Client: Which surface of the target does this antibody Fv cover?

Target: MADKMDARQIKEALASLPGWRLNEAYTGIKGDKSPHDAIERAFDFPDFSAAWGFMNRCALEAEKGDHHPDWSNCYNQVVVRLTTHHCGGVSELDFALARRMNAFCNQR

Starting design: VH: EVQLLESGPGLVKPSQTLSLTCTVSGGSISNILYAWSWIRQHPGKGLEWIGYIYYDGDASYNPSLKSRVAMSVDTSKNQFSLTLSSVTAADTAVYYCARLGLAYLEFDIWGQGTLVTVSS VL: DIQMTQSPSSLSASVGDRVTIACRASQSISKNLNWYQQKPGKAPKLLIYAASTLQSGVPSRFSGSGSGTDFTLTISSVRPEDFATYFCQQGFTDLPTFGQGTKVDIK

In silico complex, binder last:
Amino acid sequence: MADKMDARQIKEALASLPGWRLNEAYTGIKGDKSPHDAIERAFDFPDFSAAWGFMNRCALEAEKGDHHPDWSNCYNQVVVRLTTHHCGGVSELDFALARRMNAFCNQR
Amino acid sequence: EVQLLESGPGLVKPSQTLSLTCTVSGGSISNILYAWSWIRQHPGKGLEWIGYIYYDGDASYNPSLKSRVAMSVDTSKNQFSLTLSSVTAADTAVYYCARLGLAYLEFDIWGQGTLVTVSS
Amino acid sequence: DIQMTQSPSSLSASVGDRVTIACRASQSISKNLNWYQQKPGKAPKLLIYAASTLQSGVPSRFSGSGSGTDFTLTISSVRPEDFATYFCQQGFTDLPTFGQGTKVDIK
Repeated sequence: MADKMDARQIKEALASLPGWRLNEAYTGIKGDKSPHDAIERAFDFPDFSAAWGFMNRCALEAEKGDHHPDWSNCYNQVVVRLTTHHCGGVSELDFALARRMNAFCNQR
Repeated sequence: EVQLLESGPGLVKPSQTLSLTCTVSGGSISNILYAWSWIRQHPGKGLEWIGYIYYDGDASYNPSLKSRVAMSVDTSKNQFSLTLSSVTAADTAVYYCARLGLAYLEFDIWGQGTLVTVSS
Repeated sequence: DIQMTQSPSSLSASVGDRVTIACRASQSISKNLNWYQQKPGKAPKLLIYAASTLQSGVPSRFSGSGSGTDFTLTISSVRPEDFATYFCQQGFTDLPTFGQGTKVDIK
């Protein structure tokens, strides 16, 4: 089981993870959950096909790890929020997936 | 308990290709929390990172070695491998495999190391 | 890439001494600094990650501190099993780099 990270640990780990930020008051994709920590990033692509290809790679990675993002896509933009439900905040699972997402984004 | 073990020839002739394999036991190489790395240590010297690889073959290499190094992964055997081409005596070192944590980029589990000597 | 410089290169200590090892990064790495212990003929062993967090199973006499460019590993009361070489490593970029090492010898 991945352990919940406190805000200091999250901010320290974020220093090495370009484009991601801490959201200390995330309420879930529908806005219906109690505020909790998440890490989030918006990705921009040249077009929908590139954004969708990115999301497909991320989806396969997420399914492999049984750890899925809260995310949305509008045309060339993908907005991602990562949080670990069973610990009530951010864990190393969120960082592992975020690093893979950054790597996928950089592989054109 | 997760353990890593290096295997491969201990003696390689100059200009040949060095090949090493790391076998992971007690855990899965496909665990997405980790990447898998090779690190070497020249006699009497410090540590030099060679590269790391994810379970799906996505790899990153030390720029100083990138033209000669390749890494691969075989998830069915729970192994990952290193090749280093066109070796010289300067490549003589103890080669370690190590598990890389992705939150802090820490090498939390190491193999015992294997000495590779490059000699005529 | 980020260069890591350790000081001193070597030191001698008696059992029970307080030992302090410094590590300096060529640019700010926040707290993304890890420490390793290596005994002769053995692989390195992770001691501390994120500058100050002890790895599971590491004795509490080891501690780490620092942020930015300057970091310290401290052994509060050195024991015979602590005579080894210590390495720092930055985990700030996707190009991990190590310090050159600090050898701690018995006096």

Consultant: A mostly helical face of a putative bacterial pterin-4-alpha-carbinolamine dehydratase, where charged residues such as Glu61, Arg99 and Arg100 lie among nonpolar ones. All structures here are modelled, so read every effect on binding as a prediction. H: and L: mark the binder's heavy and light chains, target residues have no prefix, and numbering is sequential along each chain.

Client: What does leucine in place of L:Asn32 do?

Consultant: This CDR-L1 asparagine only grazes Glu12, Ala15 and Ser16. The replacement is predicted to bind better and becomes the incumbent, the design that later rounds build on. Leucine rests against Ala15 and Ser16, probably suiting that small, uncharged patch, and L:Asp94 gains a salt bridge to Arg99.

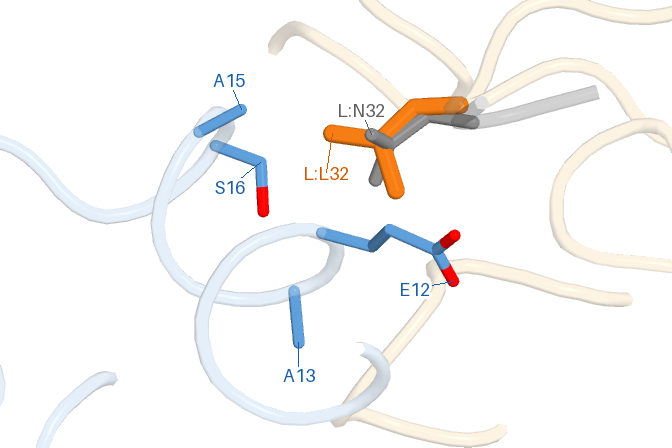
Leucine in place of L:Asn32 near Ala15 and Ser16, with the old side chain gray, the new orange and target residues blue. Only one of the repeated predictions is pictured each time, with dashes for its possible hydrogen bonds; the description keeps to bonds found in a majority of the models.

Client: And phenylalanine in place of H:Tyr54, with leucine in place of H:Asp56?

Consultant: In CDR-H2, the tyrosine lies against Arg100, while the aspartate forms a salt bridge with it, close to the like-charged Glu61. Predicted binding is far weaker, and no reliable pose emerges. Losing the hydroxyl, the charge or both could be responsible.

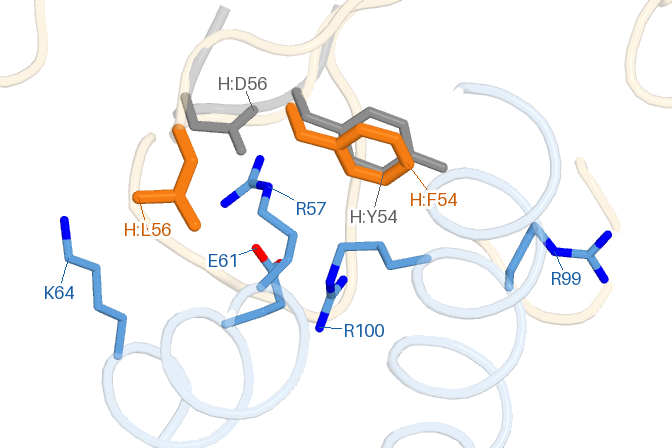
Phenylalanine at H:54 and leucine at H:56, near Glu61 and Arg100.

Client: What about aspartate in place of H:Tyr54?

Consultant: That trades the ring against Arg100 for a negative charge. It ranks far lower, with no dependable pose. Arginine's flat end often favors aromatic partners, and a short acid apparently cannot substitute here.

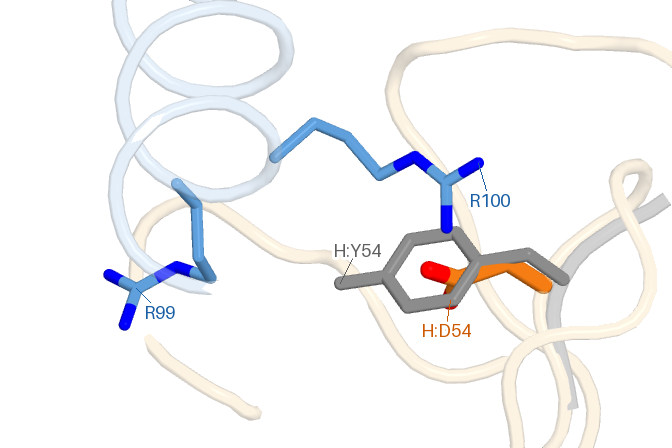
Aspartate at H:54 near Arg99 and Arg100, overlaid on the incumbent's pose.

Client: Tryptophan in place of H:Leu102?

Consultant: This CDR-H3 leucine contacts Ala96 and Arg99, and its backbone hydrogen-bonds to Arg99. The variant comes out far behind in the prediction. Its placement is uncertain, but the double ring may simply be too large.

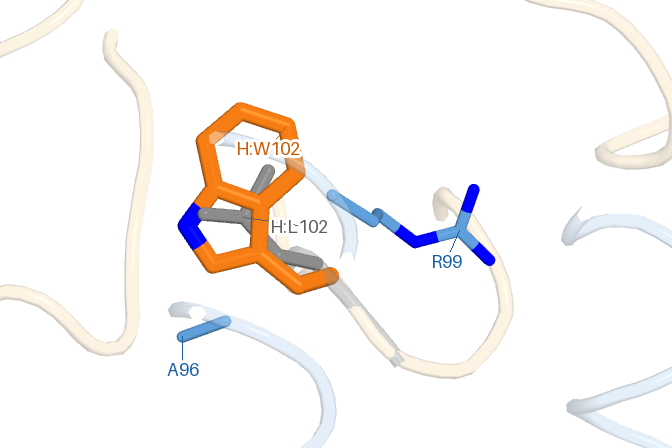
Tryptophan at H:102, beside Ala96 and Arg99.

Client: How does serine in place of H:Asp56 fare?

Consultant: It removes both the attraction to Arg100 and the possible repulsion from Glu61. The design is predicted to bind much worse and has no trustworthy pose. The salt bridge seems to outweigh the awkward acidic neighbor.

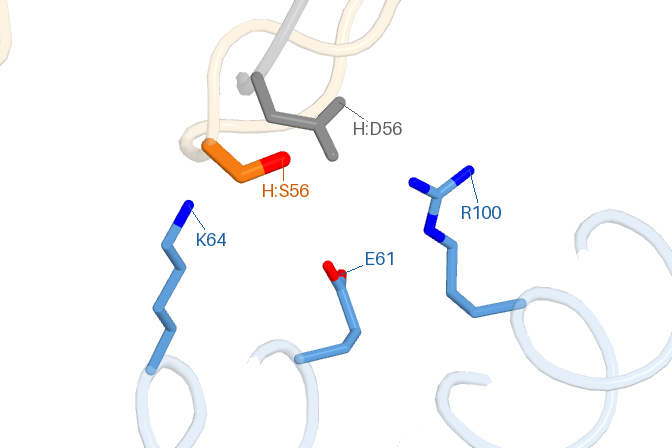
Serine at H:56, with Glu61, Lys64 and Arg100.

Client: Alanine in place of L:Gly91, plus glutamate in place of L:Asp94?

Consultant: Within CDR-L3, the glycine skims Ser16 and the aspartate pairs with Arg99. The modelled interface improves, and both replacements are kept. Their own contacts stay the same, but H:Ala103 now meets Glu92, while H:Tyr104 touches Met5 and hydrogen-bonds to Gln9's backbone. Either replacement might help the neighboring CDR-H3 settle.

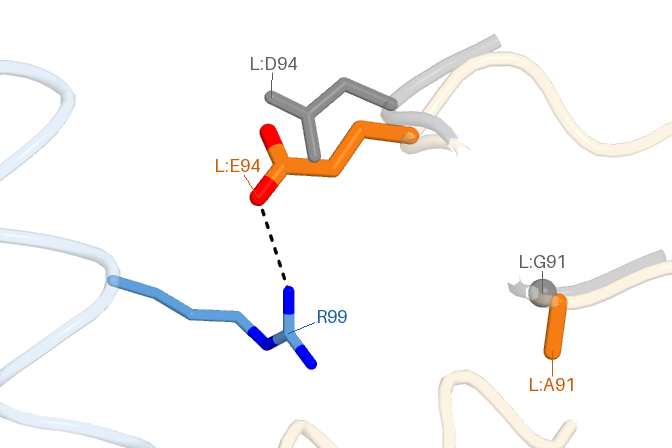
Alanine at L:91 and glutamate at L:94, with Arg99.

Client: Histidine in place of H:Tyr54, together with proline in place of L:Leu32?

Consultant: The tyrosine leans on Arg100, the leucine on Ala15 and Ser16. This pair ranks lower. Both new residues keep those partners, and histidine adds a hydrogen bond to Arg100. Despite other gains, CDR-H3 loses its contacts with Met5, Gln9 and Phe95, which may explain the decline.

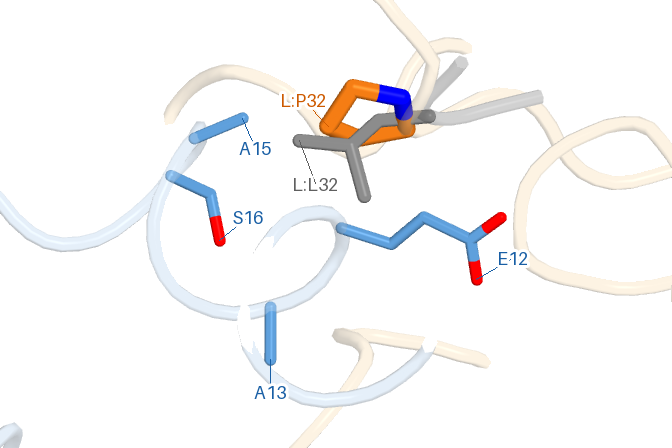
Proline at L:32, near Ala15 and Ser16.

Client: What happens with tyrosine in place of H:Asp58 and isoleucine in place of L:Ser30?

Consultant: The CDR-H2 aspartate bridges to Arg100, and the CDR-L1 serine hardly reaches Ala15. The modelled interface deteriorates sharply. Tyrosine lies against the target's Ala103 and Gln107, isoleucine stays marginal, and H:Tyr104 loses its bond to Gln9. The ring's bulk might shift the binder, though neither replacement is tested alone.

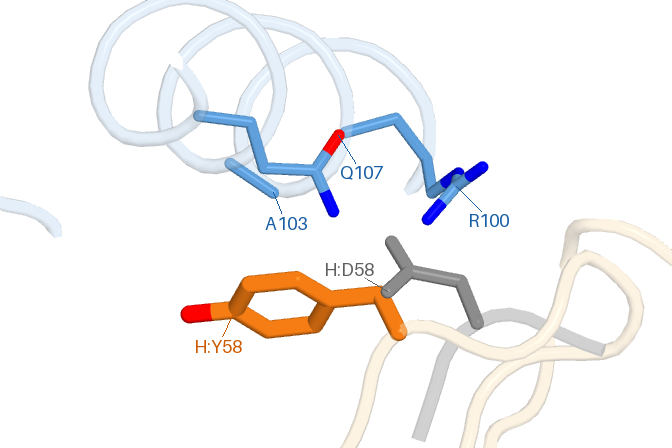
Tyrosine at H:58, with the target's Arg100, Ala103 and Gln107.

Client: Leucine in place of H:Ile32?

Consultant: This CDR-H1 isoleucine sits against Gly65. Predicted binding is essentially unchanged, so the incumbent stays. Leucine reaches Lys64 as well, apparently to little benefit.

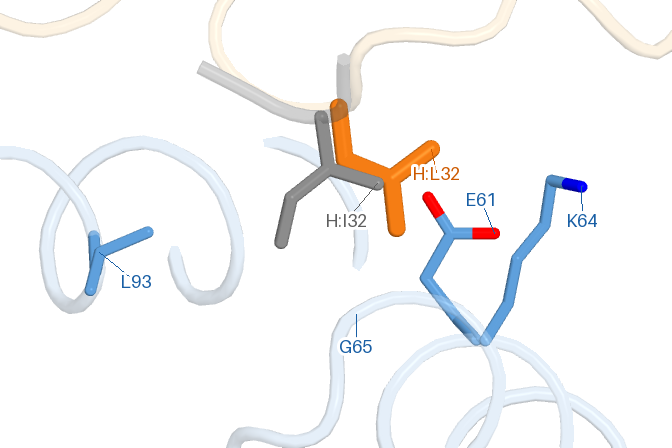
Leucine at H:32, beside Lys64 and Gly65.

Client: Glutamate in place of H:Leu33, with aspartate in place of L:Glu94?

Consultant: The CDR-H1 leucine covers Glu92 and Leu93, and L:Glu94 pairs with Arg99. The result is predicted to bind far worse. Aspartate keeps that salt bridge, and the new glutamate still touches Leu93 but brings its charge close to Glu92. Repulsion there is the likelier cause, although the shorter acid at L:94 could contribute.

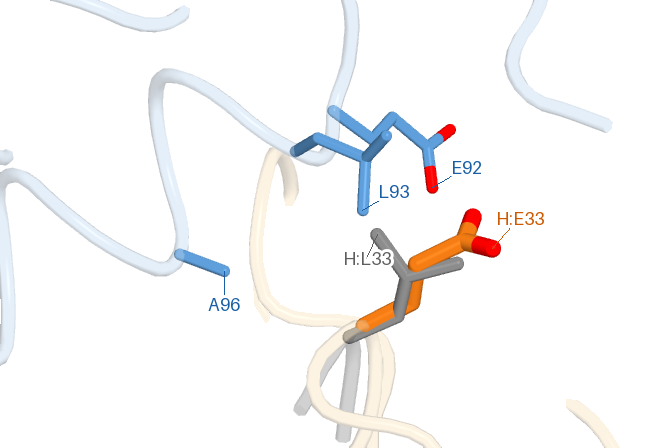
Glutamate at H:33, near Glu92 and Leu93.

Client: How about isoleucine in place of H:Ala103 and phenylalanine in place of H:Tyr104?

Consultant: In CDR-H3, the alanine touches Glu92 and Phe95, with a backbone hydrogen bond to Arg99. The tyrosine meets Met5 and Ala13 and bonds to Gln9. The pair comes out ahead in the prediction and is carried forward. Isoleucine keeps the backbone bond and contacts Met5 and Glu92, while phenylalanine lies on Glu12 and Ala13. Better nonpolar packing plausibly outweighs the lost Gln9 bond.

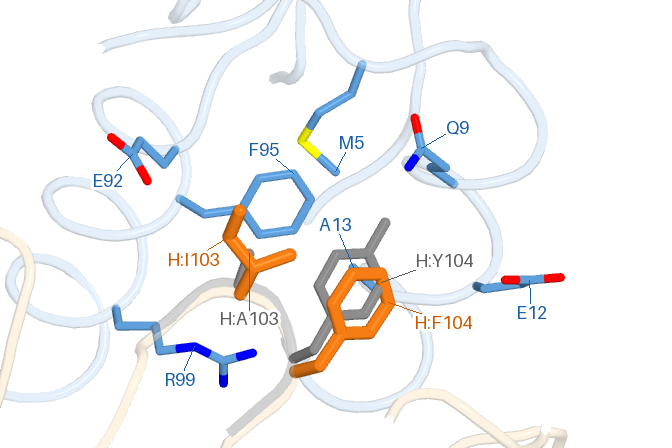
Isoleucine at H:103 and phenylalanine at H:104, among Met5, Glu12, Ala13 and Glu92.

Client: Leucine in place of H:Ile32, alongside serine in place of H:Ile103?

Consultant: H:Ile32 now touches Lys64 and Gly65, and H:Ile103 engages Met5, Glu92 and Arg99. Predicted binding is weaker. Leucine keeps both partners, but serine contacts only Phe95, without the backbone bond to Arg99, and H:Tyr55 no longer rests on Glu61. The small, polar serine is the main suspect.

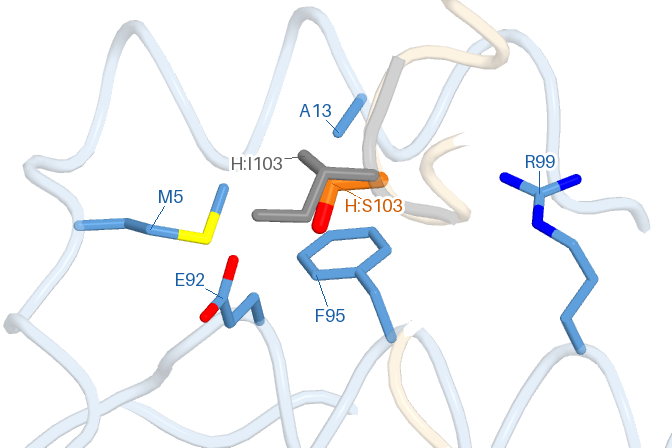
Serine at H:103, with Met5, Glu92, Phe95 and Arg99.

Client: And leucine in place of H:Ile32 alone, on this incumbent?

Consultant: The isoleucine's partners are again Lys64 and Gly65. The variant ranks about level and is not kept. Leucine makes the same contacts, which points to serine as the previous round's problem.

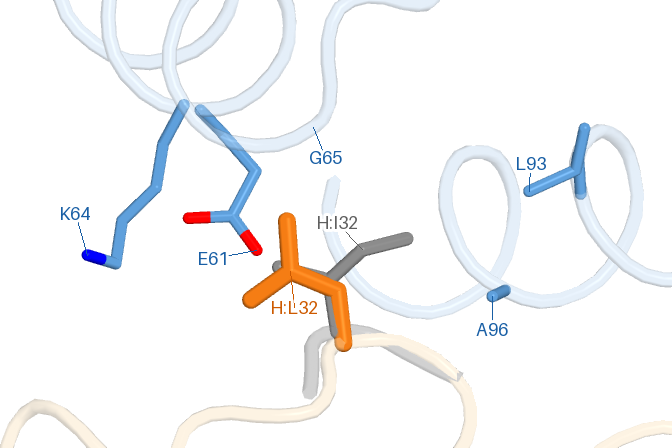
Leucine at H:32, near Glu61, Lys64 and Gly65.

Client: Threonine in place of H:Ile32, and arginine in place of H:Leu105?

Consultant: The isoleucine borders Lys64 and Gly65, while the CDR-H3 leucine lies along Arg99. This design falls far behind in the prediction. Threonine preserves its position's contacts, but arginine puts positive charge beside Arg99, which loses its packing with H:Leu102 and its salt bridge to L:Glu94. H:Phe104 also leaves Glu12. Repulsion probably disrupts this cluster.

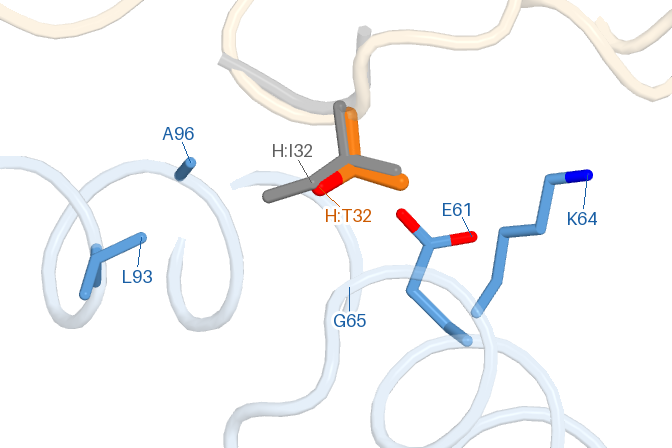
Threonine at H:32, beside Lys64 and Gly65.

Client: Tyrosine in place of H:Ser30, with tryptophan in place of H:Asp56?

Consultant: The CDR-H1 serine just brushes Lys64, and the aspartate pairs with Arg100 near Glu61. The variant ranks much lower and cannot be placed reliably. That fits the other losses of H:Asp56, though added bulk at either position may also matter.

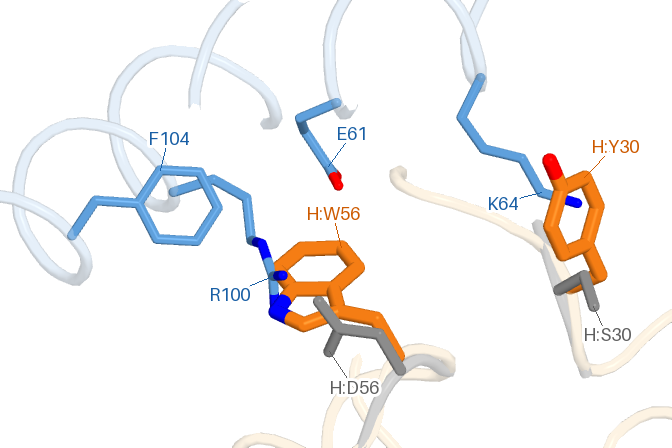
Tyrosine at H:30 and tryptophan at H:56 near Lys64 and Arg100, overlaid on the incumbent's pose.

Client: Leucine in place of H:Ile32, plus isoleucine in place of H:Asp58?

Consultant: H:Ile32 contacts Lys64 and Gly65, while the aspartate bridges to Arg100 and hydrogen-bonds to Gln107. Predicted binding is stronger, and both join the incumbent. Leucine touches Lys64, isoleucine nestles against the target's Phe104 and Gln107, and H:Asp56 gains a salt bridge to Arg57. Since leucine alone makes little difference, the gain likely comes from H:58, where compact nonpolar packing seems to repay the lost polar bonds.

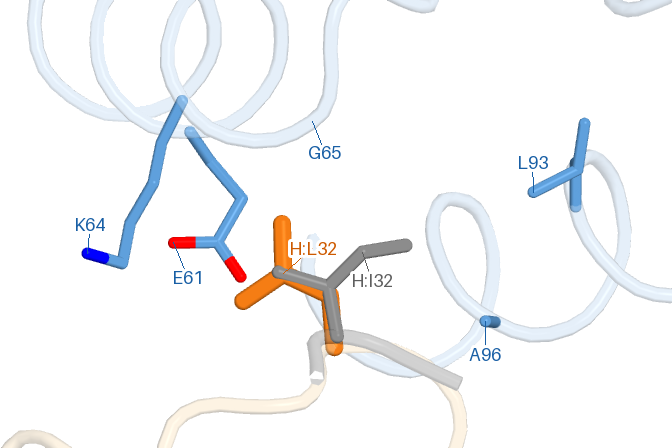
Leucine at H:32, with Lys64, Gly65 and Leu93.

Client: Asparagine in place of H:Ser30, and isoleucine in place of L:Glu94?

Consultant: The serine grazes Lys64, and the glutamate pairs with Arg99. The modelled interface deteriorates. Asparagine remains peripheral and isoleucine finds no lasting partner, so the missing salt bridge is the probable cause.

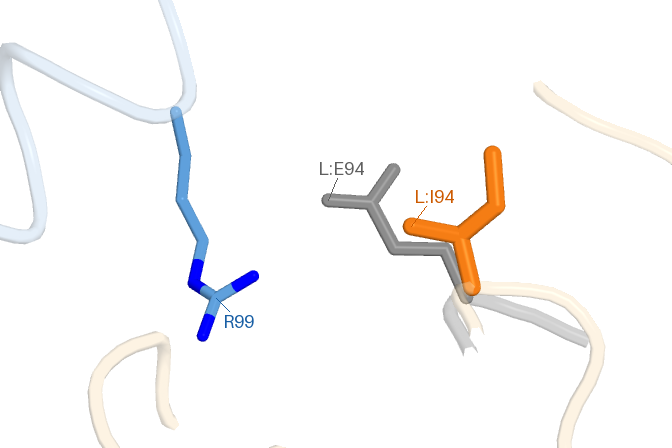
Isoleucine at L:94, with Arg99.

Client: Which design ranks highest overall?

Consultant: The incumbent, which has a confidently modelled interface and is predicted to bind far better than the start. It carries H:Leu32, H:Ile58, H:Ile103, H:Phe104, L:Leu32, L:Ala91 and L:Glu94.

Final design: VH: EVQLLESGPGLVKPSQTLSLTCTVSGGSISNLLYAWSWIRQHPGKGLEWIGYIYYDGIASYNPSLKSRVAMSVDTSKNQFSLTLSSVTAADTAVYYCARLGLIFLEFDIWGQGTLVTVSS VL: DIQMTQSPSSLSASVGDRVTIACRASQSISKLLNWYQQKPGKAPKLLIYAASTLQSGVPSRFSGSGSGTDFTLTISSVRPEDFATYFCQQAFTELPTFGQGTKVDIK

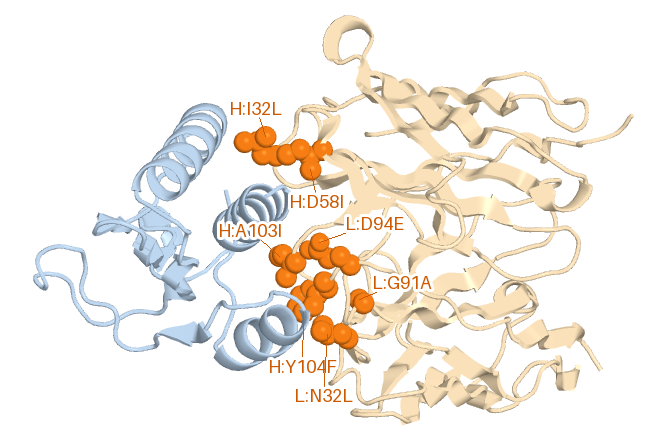
The final complex, with the target pale blue, the binder pale orange and the changed side chains as orange spheres.

Client: So what does this target want from a binder?

Consultant: The predictions favor surrounding each of two arginines with an acid and close packing. Arg100 takes aspartate at H:56 and tyrosine at H:54, while Arg99 takes an acid at L:94, leucines at H:102 and H:105, and CDR-H3 backbone hydrogen bonds. Around them, the favored side chains are nonpolar: leucine at L:32 and H:33, isoleucine at H:58 and H:103, and phenylalanine at H:104. H:32 accepts leucine or isoleucine.

The predictions argue against removing H:Asp56, losing the ring at H:54 or putting tryptophan at H:102. Paired replacements also suggest avoiding tyrosine at H:58, serine at H:103, and like charges beside Glu92 or Arg99.